Mutations in an antibody Fv designed against EsiB

The target was the secretory immunoglobulin A-binding protein EsiB of Acidithiobacillus thiooxidans, or possibly one domain of it: MNKLVKWAHAGDPAAENALGVHYFYGRGIPKNQQKADIWFRKSAESGNANGAFHLAFAYNFGEGVPTNTHKAVYWWQQSAKDRKK

The starting Fv, numbered sequentially along each chain, was: VH: EVQLQESGPSLVKPSQTLSLTCSVTGDSVSDHPWSWIRKFPGNKLEYMGYINSSGNTNYHPSLKSRISITRDTSKNQYYLQLNSVTTEDTATYYCARILDSYWGQGTSVTVSS VL: DIVLTQSPATLSVTPGDSVSLSCRASQSIINMLHWYQQKSHESPRLLIKYATQSVSGIPSRFSGSGSGTDFTLSINSVETEDFGMYFCQQVLTKNLTFGGGTKLEIK

A model of the two together, with the target as the first chain:
């Protein structure tokens, strides 16, 4: 947890996504979907496929942000471009 | 472990309202979008709609005049109401957590006079 | 609405055969496609997520491929427990839709 938070604040895209997941589920920190989406956005904007995926999910289903189908499709597309498999 | 179980009547008369309950254990109905899906006798699946973590809903356009999805967070349940049913609403009804592998066992509903 | 067309409608095979099931979307859905198996009197079981990603607990003989509009579920060396219905589902939009299904039956 402490190393994860340190790496996320240092801008590591995978750590940013992982911290978002912890906020989303309340794992080791209080659940906060709005903070989760902030970290997913940082990860997504850094080209991390999983961050883009989670941000798209949030926009598609209105999870922590208002529903926005256009942004959901955009971030699904970025996730597919960034995905390594 | 997340588990879902549907409950409700197995027989409903035409023009009445079909009401179903999904009971959730191992997760909170406040923590994810939750959905209703149905399977018709010809093995065709239809996605009906969902209720998200904030209690906001989205309904398939073909049903939006007749469908209501609600929840009770204190009971960890969410509900389907389908108004003005006809025999074409005869199906097996499933509750499911959106976009993953958690589905209920399904409950068979016949609409018949 | 995004329409998913599955083919063939029915596929009859002998255990040990390798098969491919097709799903075609009316417009690009990127990789946003799930595959489900449904046996009689059971709920659907997720086999493949996002066109190609494996699901924990699913035998490795199941694999997915494709992107855009053309998608394939492959079953390498079909086993007797594999017969049943197979559905694709688009997950690009909030109005999720299913394909019409393919029935896999064992000769």
């Amino acid at each position: 947890m402490n190393k994860l938070v340190k790496w996320a604040h240092a801008g590591d895209p995978a750590a940013e996504n992982a911290l978002g997941v912890h906020y989303f589920y309340g794992r080791g920190i209080p659940k906060n979907q709005q903070k989760a989406d902030i970290w997913f956005r940082k990860s997504a904007e850094s080209g991390n496929a999983n961050g883009a995926f989670h941000l798209a999910f949030a926009y598609n289903f209105g999870e922590g942000v208002p529903t926005n189908t256009h942004k959901a499709v955009y971030w699904w597309q970025q996730s597919a471009k960034d995905r390594k498999k | 472990e997340v588990q879902l179980q549907e409950s409700g009547p197995s027989l409903v008369k035409p023009s009445q309202t079909l009401s179903l309950t999904c009971s959730v254990t191992g997760d909170s109905v406040s923590d994810h979008p939750w959905s209703w899906i149905r399977k018709f006798p010809g093995n065709k699946l239809e996605y009906m709609g969902y209720i998200n973590s904030s209690g906001n809903t989205n309904y398939h356009p073909s049903l939006k005049s007749r469908i209501s999805i609600t929840r009770d967070t204190s009971k960890n349940q969410y509900y389907l109401q389908l108004n003005s049913v006809t025999t074409e609403d005869t199906a097996t009804y499933y509750c499911a957590r959106i976009l993953d592998s958690y589905w209920g066992q399904g409950t068979s509903v016949t609409v018949s006079s | 609405d995004i329409v998913l067309t599955q083919s063939p409608a029915t596929l009859s095979v002998t255990p040990g055969d390798s098969v491919s099931l097709s799903c075609r979307a009316s417009q690009s859905i990127i990789n946003m496609l799930h595959w489900y198996q449904q046996k009689s009197h059971e709920s659907p079981r997720l086999l493949i997520k996002y066109a190609t990603q494996s699901v924990s607990g699913i035998p490795s003989r199941f694999s997915g491929s494709g992107s855009g509009t053309d998608f394939t579920l492959s079953i390498n060396s079909v086993e007797t427990e594999d017969f049943g219905m197979y559905f694709c589902q688009q997950v690009l939009t909030k109005n999720l839709t299913f394909g019409g299904g393919t029935k896999l039956e064992i000769k």

The site was largely helical, with an aromatic surface formed by target Phe53, Phe57, Phe61 and Trp76 and a polar edge at Lys31, Gln33 and Glu63. The heavy-chain loops gathered around target Phe57 and Phe61 and reached the polar edge, while the light-chain loops covered target Phe53, Val73 and Trp76. All structures and outcomes here were computed predictions, and none was checked by experiment.

1. Heavy-chain Ser30Trp with Tyr50Leu scored far below the start, which remained the working design. The backbone of Ser30 had hydrogen-bonded to target Lys31, and Tyr50 had rested against target Phe61. The mutant could not be placed reliably on the target, so the loss of aromatic packing was only one possible cause.

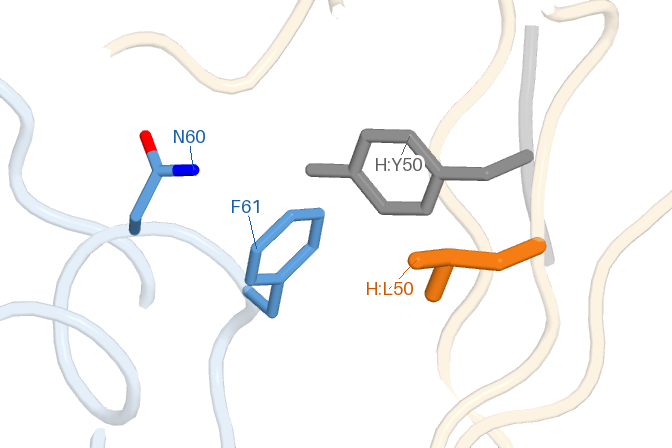
Heavy-chain Tyr50Leu is shown with the old side chain gray, the new one orange, and target Asn60 and Phe61 blue. Throughout, dashed lines are the polar contacts of just the one model drawn; the text counts only contacts that most of the models share.

2. Heavy-chain Ile98Val left predicted affinity about level and was not kept. In CDR-H3, isoleucine had touched target Phe57 and Phe61. The shorter valine reached only Phe61, which light-chain Leu96 now also met. The contact from position 98 to Phe57 therefore seemed dispensable, or readily compensated.

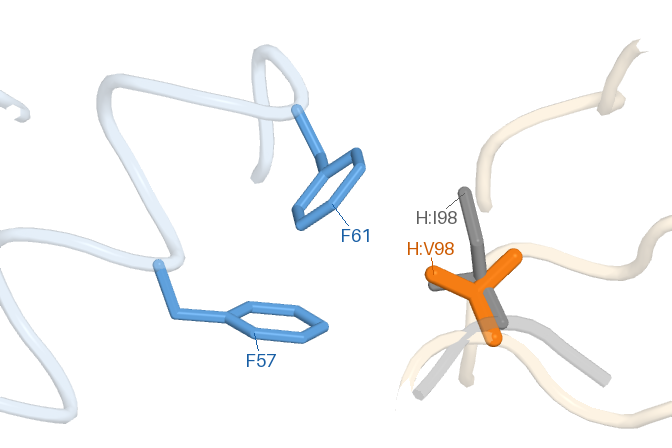
Heavy-chain Ile98Val is shown beside target Phe57 and Phe61.

3. Heavy-chain Tyr50Trp raised predicted affinity and entered the working design. Both the old and the new ring lay against target Phe61, so this CDR-H2 position kept its partner. The broader indole probably covered that phenylalanine more fully.

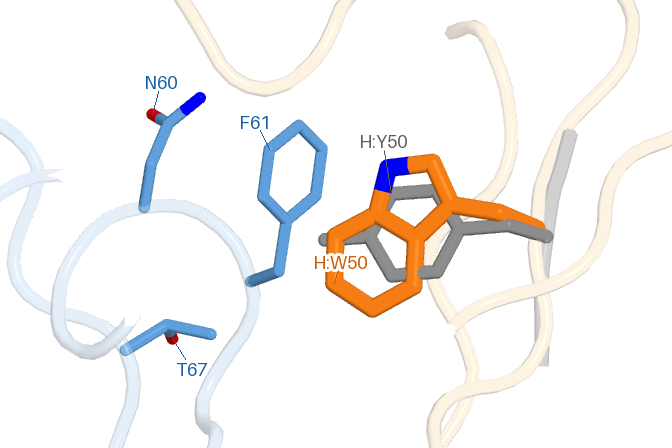
Heavy-chain Tyr50Trp is shown with target Asn60, Phe61 and Thr67.

4. With heavy-chain Pro33Asn, predicted affinity fell sharply. This CDR-H1 proline had fitted against target Phe57, Phe61 and Glu63, whereas asparagine only grazed them. A polar amide was probably a poor substitute for a compact, nonpolar ring on that surface, and proline's restraint on the backbone may also have mattered.

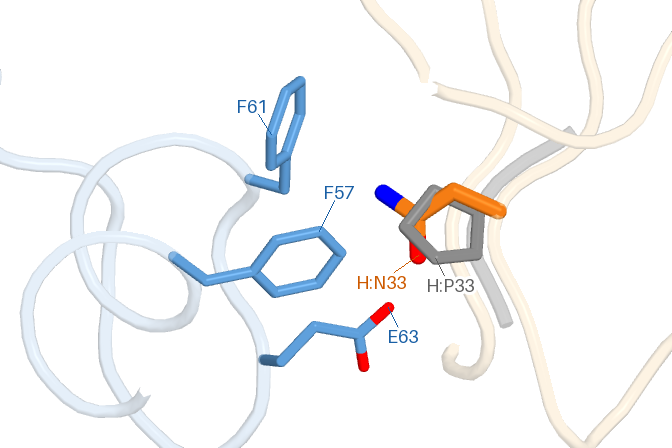
Heavy-chain Pro33Asn appears beside target Phe57, Phe61 and Glu63.

5. Heavy-chain Asp100Glu and light-chain Gln53Glu together scored above the working design, and both were carried forward. Heavy-chain position 100 had no persistent target contact before or after, and light-chain position 53 only brushed target Arg83 in either form. A new negative charge near arginine could have helped, but the contacts did not explain the gain or assign it to either mutation.

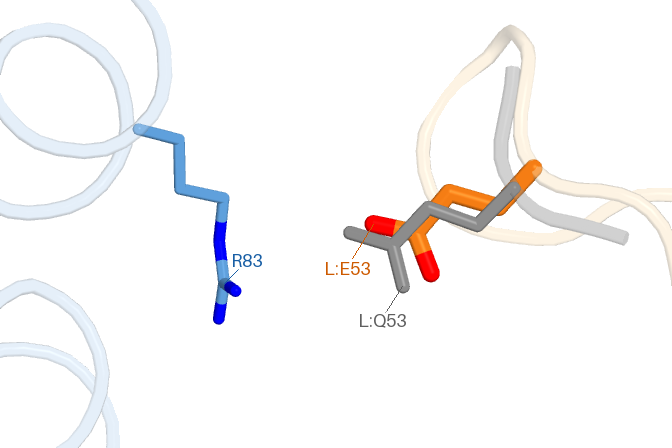
Light-chain Gln53Glu is shown with target Arg83.

6. The mutant carrying heavy-chain Pro33Leu and Ser53Val was predicted to bind much worse. Leucine still met target Phe57 and Phe61 but lost Glu63, and heavy-chain Ile98 came away from Phe57. Valine preserved the backbone hydrogen bond to target Glu63 but lacked the hydroxyl that had bonded to target Gln33 and Glu63. New packing against Glu63 by the valine and heavy-chain Asn52 apparently did not compensate.

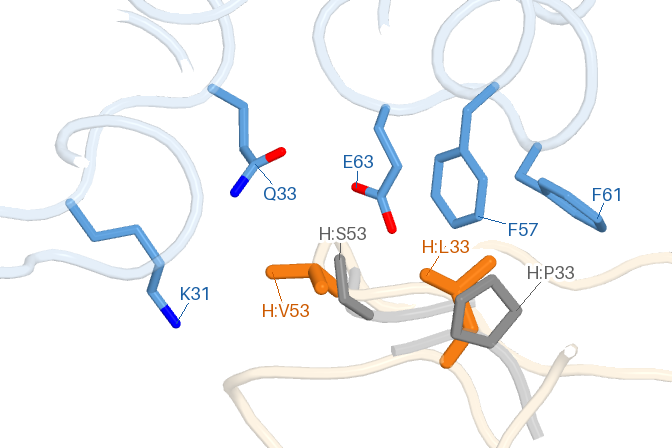
Heavy-chain Pro33Leu and Ser53Val appear among target Lys31, Gln33, Phe57, Phe61 and Glu63.

7. Heavy-chain Asp31Trp with light-chain Asn31Val lowered predicted affinity. The aspartate had formed a salt bridge with target Lys31 and leaned on target Tyr25, while tryptophan merely lay against the lysine. The light-chain mutation removed only a glancing contact with target Ala80, and light-chain Lys94 picked up target Thr67. The lost charge pair was a likely cause, although it was not tested alone.

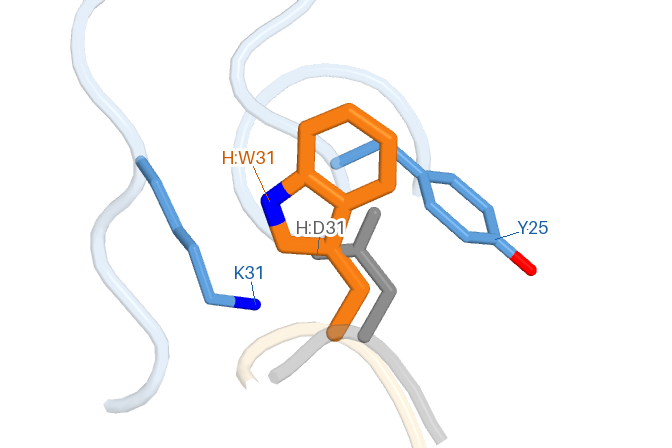
Heavy-chain Asp31Trp is drawn beside target Tyr25 and Lys31.

8. Pairing heavy-chain Ser53Phe with light-chain Leu92Arg brought a large fall in predicted affinity. The serine had hydrogen-bonded to target Gln33 and Glu63, and the leucine had sat against target Val73 and Trp76, its backbone bonded to the latter. No dependable complex emerged for the mutant. A bulky ring at the polar edge and a charge on the hydrophobic patch were both plausible liabilities.

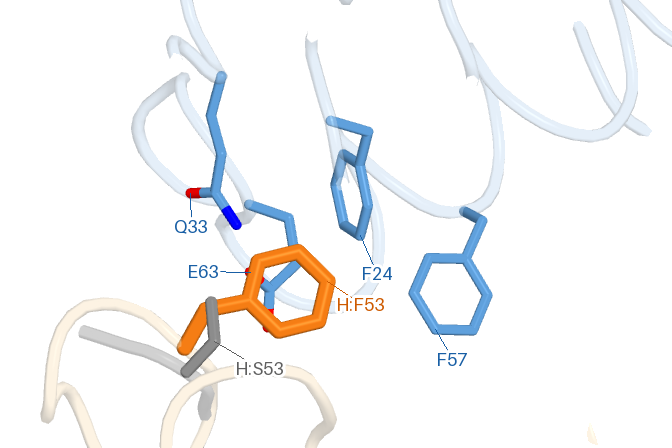
Heavy-chain Ser53Phe is overlaid on the earlier design's pose, with target Phe24, Gln33, Phe57 and Glu63.

9. Heavy-chain Ser53Lys and Ser54Gln scored below the working design. Lysine kept hydrogen bonds to target Gln33 and, through its backbone, Glu63, and added salt bridges to target Asp37 and Glu63. Position 54 stayed marginal. However, heavy-chain Ser30, His32 and Pro33 lost their respective contacts with target Lys31, Tyr25 and Glu63, suggesting that disturbance of CDR-H1 outweighed the new charge pairs.

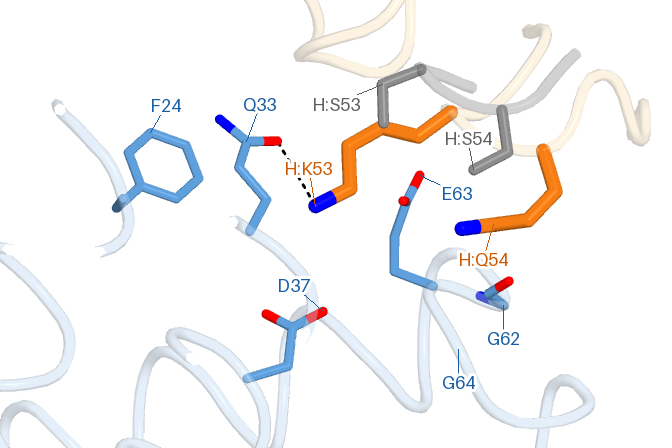
Heavy-chain Ser53Lys and Ser54Gln are shown with target Gln33, Asp37, Gly62, Glu63 and Gly64.

10. With heavy-chain Ser53Asp and light-chain Thr93His, the Fv was predicted to bind far worse. Aspartate bonded to target Gln33 and paired with target Lys31, but it replaced the hydrogen bonds to target Glu63 with a close approach of like charges, a likely penalty. The histidine settled against target Thr69, which threonine had only skimmed, while light-chain Leu96 lost target Phe61.

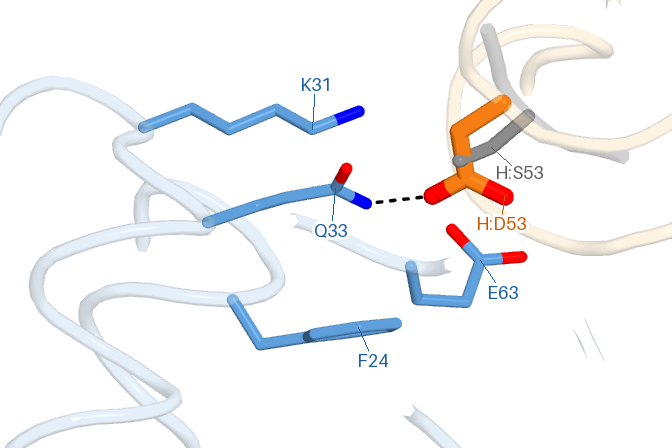
Heavy-chain Ser53Asp appears with target Phe24, Lys31, Gln33 and Glu63.

11. Heavy-chain Pro33Leu combined with Ser53Asp also scored far below the working design. This removed both the proline that fitted against target Phe57 and Phe61 and the hydroxyl that bonded to target Gln33 and Glu63. The modelled placement was too uncertain to interpret, though each mutation had already featured in another steep fall.

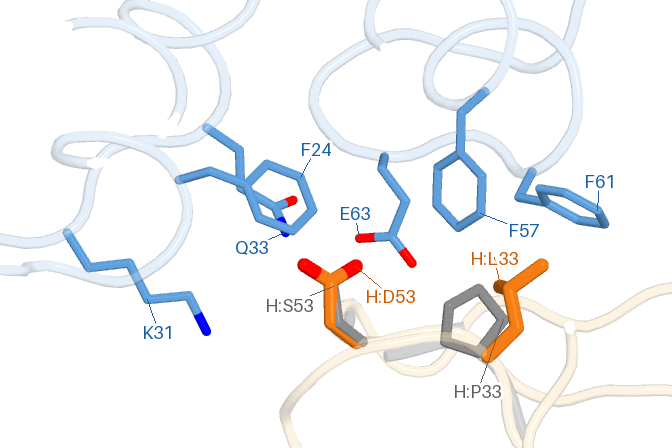
Heavy-chain Pro33Leu and Ser53Asp are overlaid on the earlier design's pose, near target Gln33, Phe57, Phe61 and Glu63.

12. Heavy-chain Ser54Asp and light-chain Lys94Trp cut predicted affinity steeply. The serine had scarcely reached target Gln33, and the lysine had bonded through its backbone to target Asn60. Without a trustworthy complex, the cause stayed open between added acid near target Glu63 and added bulk in CDR-L3.

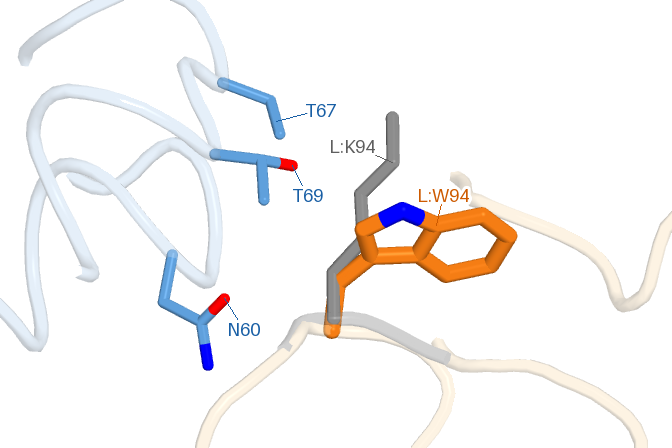
Light-chain Lys94Trp is drawn with target Asn60, Thr67 and Thr69.

13. For heavy-chain Asn52Gly with Leu99Tyr, predicted binding was much weaker. Tyrosine retained leucine's contacts with target Phe57 and Phe61 and extended to Trp76. Glycine gave up asparagine's hydrogen bonds to the target backbone at Phe61 and Gly62, and heavy-chain Ser53 lost its backbone bond to target Glu63. Although heavy-chain Asn56 now bonded to the Phe61 backbone, CDR-H2 had probably loosened. A cost from the larger tyrosine could not be excluded.

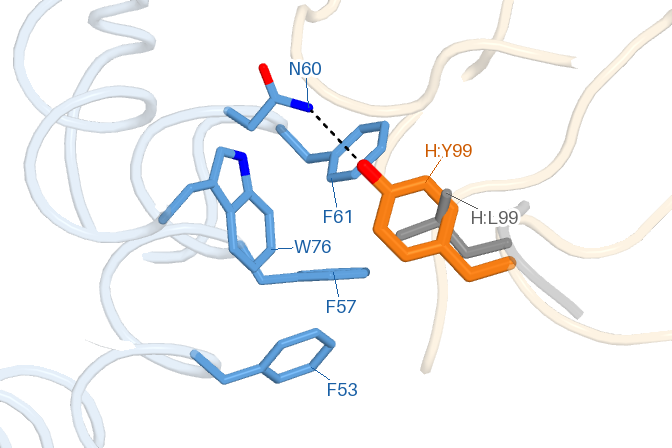
Heavy-chain Leu99Tyr appears among target Phe53, Phe57, Asn60, Phe61 and Trp76.

14. When heavy-chain Asp31Tyr was paired with light-chain Tyr50Leu, predicted affinity fell. The new tyrosine lay against target Lys31 and bonded to it through the backbone, but the salt bridge, the contact with target Tyr25 and the bond from heavy-chain Ser30 were gone. Leucine still met target Phe53, and light-chain Glu53 gained a salt bridge to target Arg83. As in mutant 7, losing the aspartate was a plausible cause.

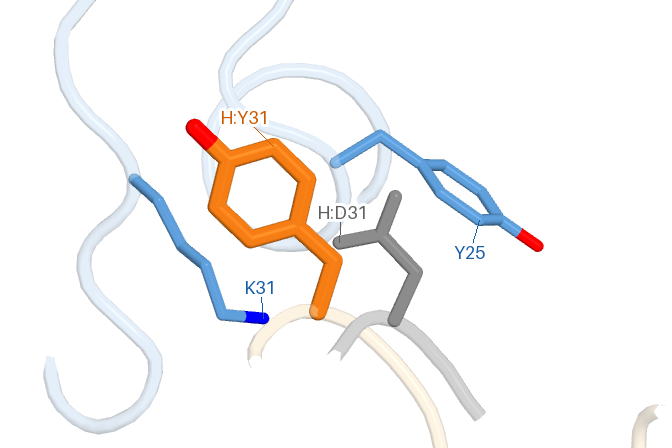
Heavy-chain Asp31Tyr is shown beside target Tyr25 and Lys31.

15. Heavy-chain Ser53Asp with light-chain Tyr50Gln was predicted to bind much worse. Aspartate kept the bond to target Gln33 but again stood close to the like charge of target Glu63. Glutamine still touched target Phe53, without offering it an aromatic partner. Every mutant containing Ser53Asp had fallen far, consistent with repulsion, though each carried another mutation.

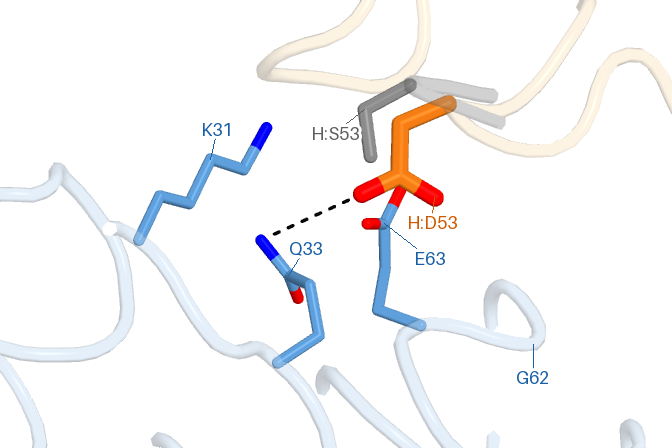
Heavy-chain Ser53Asp is drawn with target Lys31, Gln33, Gly62 and Glu63.

16. With heavy-chain Ile98Thr and Ser101Pro, predicted affinity rose, and both were kept. Threonine held target Phe61 and let go of Phe57, as valine had done without benefit. Neither residue at position 101 made lasting target contact. Light-chain Lys94 gained target Thr67, as it had in several lower-scoring mutants, and heavy-chain Pro33 lost target Glu63. These contacts left the gain unexplained, though proline may have stiffened CDR-H3 in a useful shape.

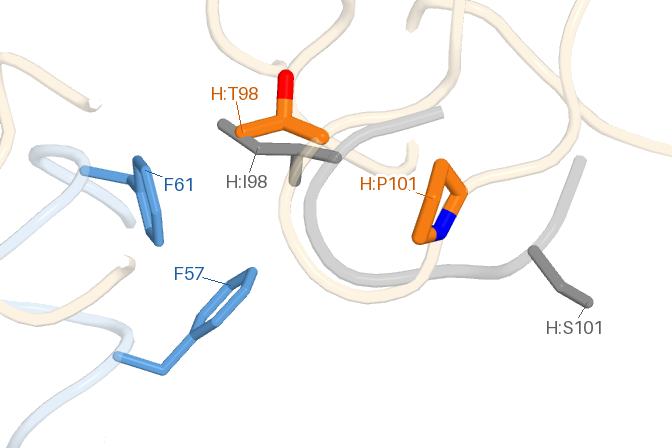
Heavy-chain Ile98Thr and Ser101Pro are shown with target Phe57 and Phe61.

Mutant 16 was the best design overall and scored far above the start, with a confidently modelled interface. It carried heavy-chain Tyr50Trp, Ile98Thr, Asp100Glu and Ser101Pro, together with light-chain Gln53Glu: VH: EVQLQESGPSLVKPSQTLSLTCSVTGDSVSDHPWSWIRKFPGNKLEYMGWINSSGNTNYHPSLKSRISITRDTSKNQYYLQLNSVTTEDTATYYCARTLEPYWGQGTSVTVSS VL: DIVLTQSPATLSVTPGDSVSLSCRASQSIINMLHWYQQKSHESPRLLIKYATESVSGIPSRFSGSGSGTDFTLSINSVETEDFGMYFCQQVLTKNLTFGGGTKLEIK

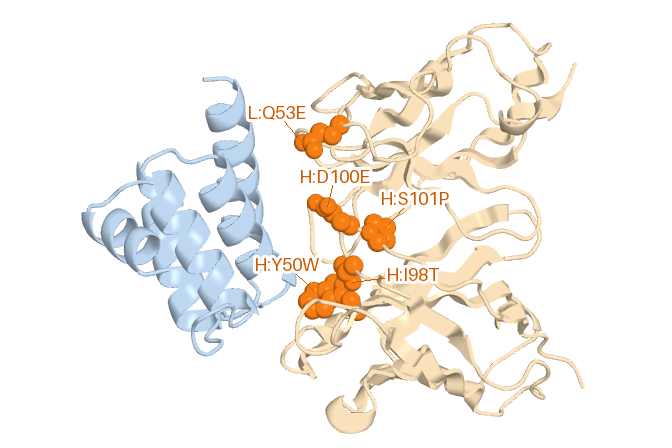
The final complex is shown with the target pale blue, the binder pale orange, and side chains that differ from the start as orange spheres.

Against this target, the predictions favored close, mostly nonpolar packing around target Phe57 and Phe61, from a compact proline at heavy-chain 33, a broad tryptophan at 50 and leucine at 99. Single mutations supported the proline and tryptophan directly, and heavy-chain 98 accepted smaller branched side chains. Light-chain Ile30, Met32 and Leu92 supplied hydrophobic cover for target Trp76, and light-chain Tyr50 met target Phe53, although their separate contributions were not isolated.

At the polar edge, the predictions favored keeping short heavy-chain side chains with specific partners: Asp31 for target Lys31, Asn52 for the target backbone at Phe61 and Gly62, and Ser53 for target Gln33 and Glu63. Largely on the evidence of paired mutations, they argued against replacing heavy-chain Pro33, trading Asp31 for an aromatic ring, or putting acid or bulk at heavy-chain 53. Extra contacts generally did not raise predicted affinity when they came at the expense of this polar network.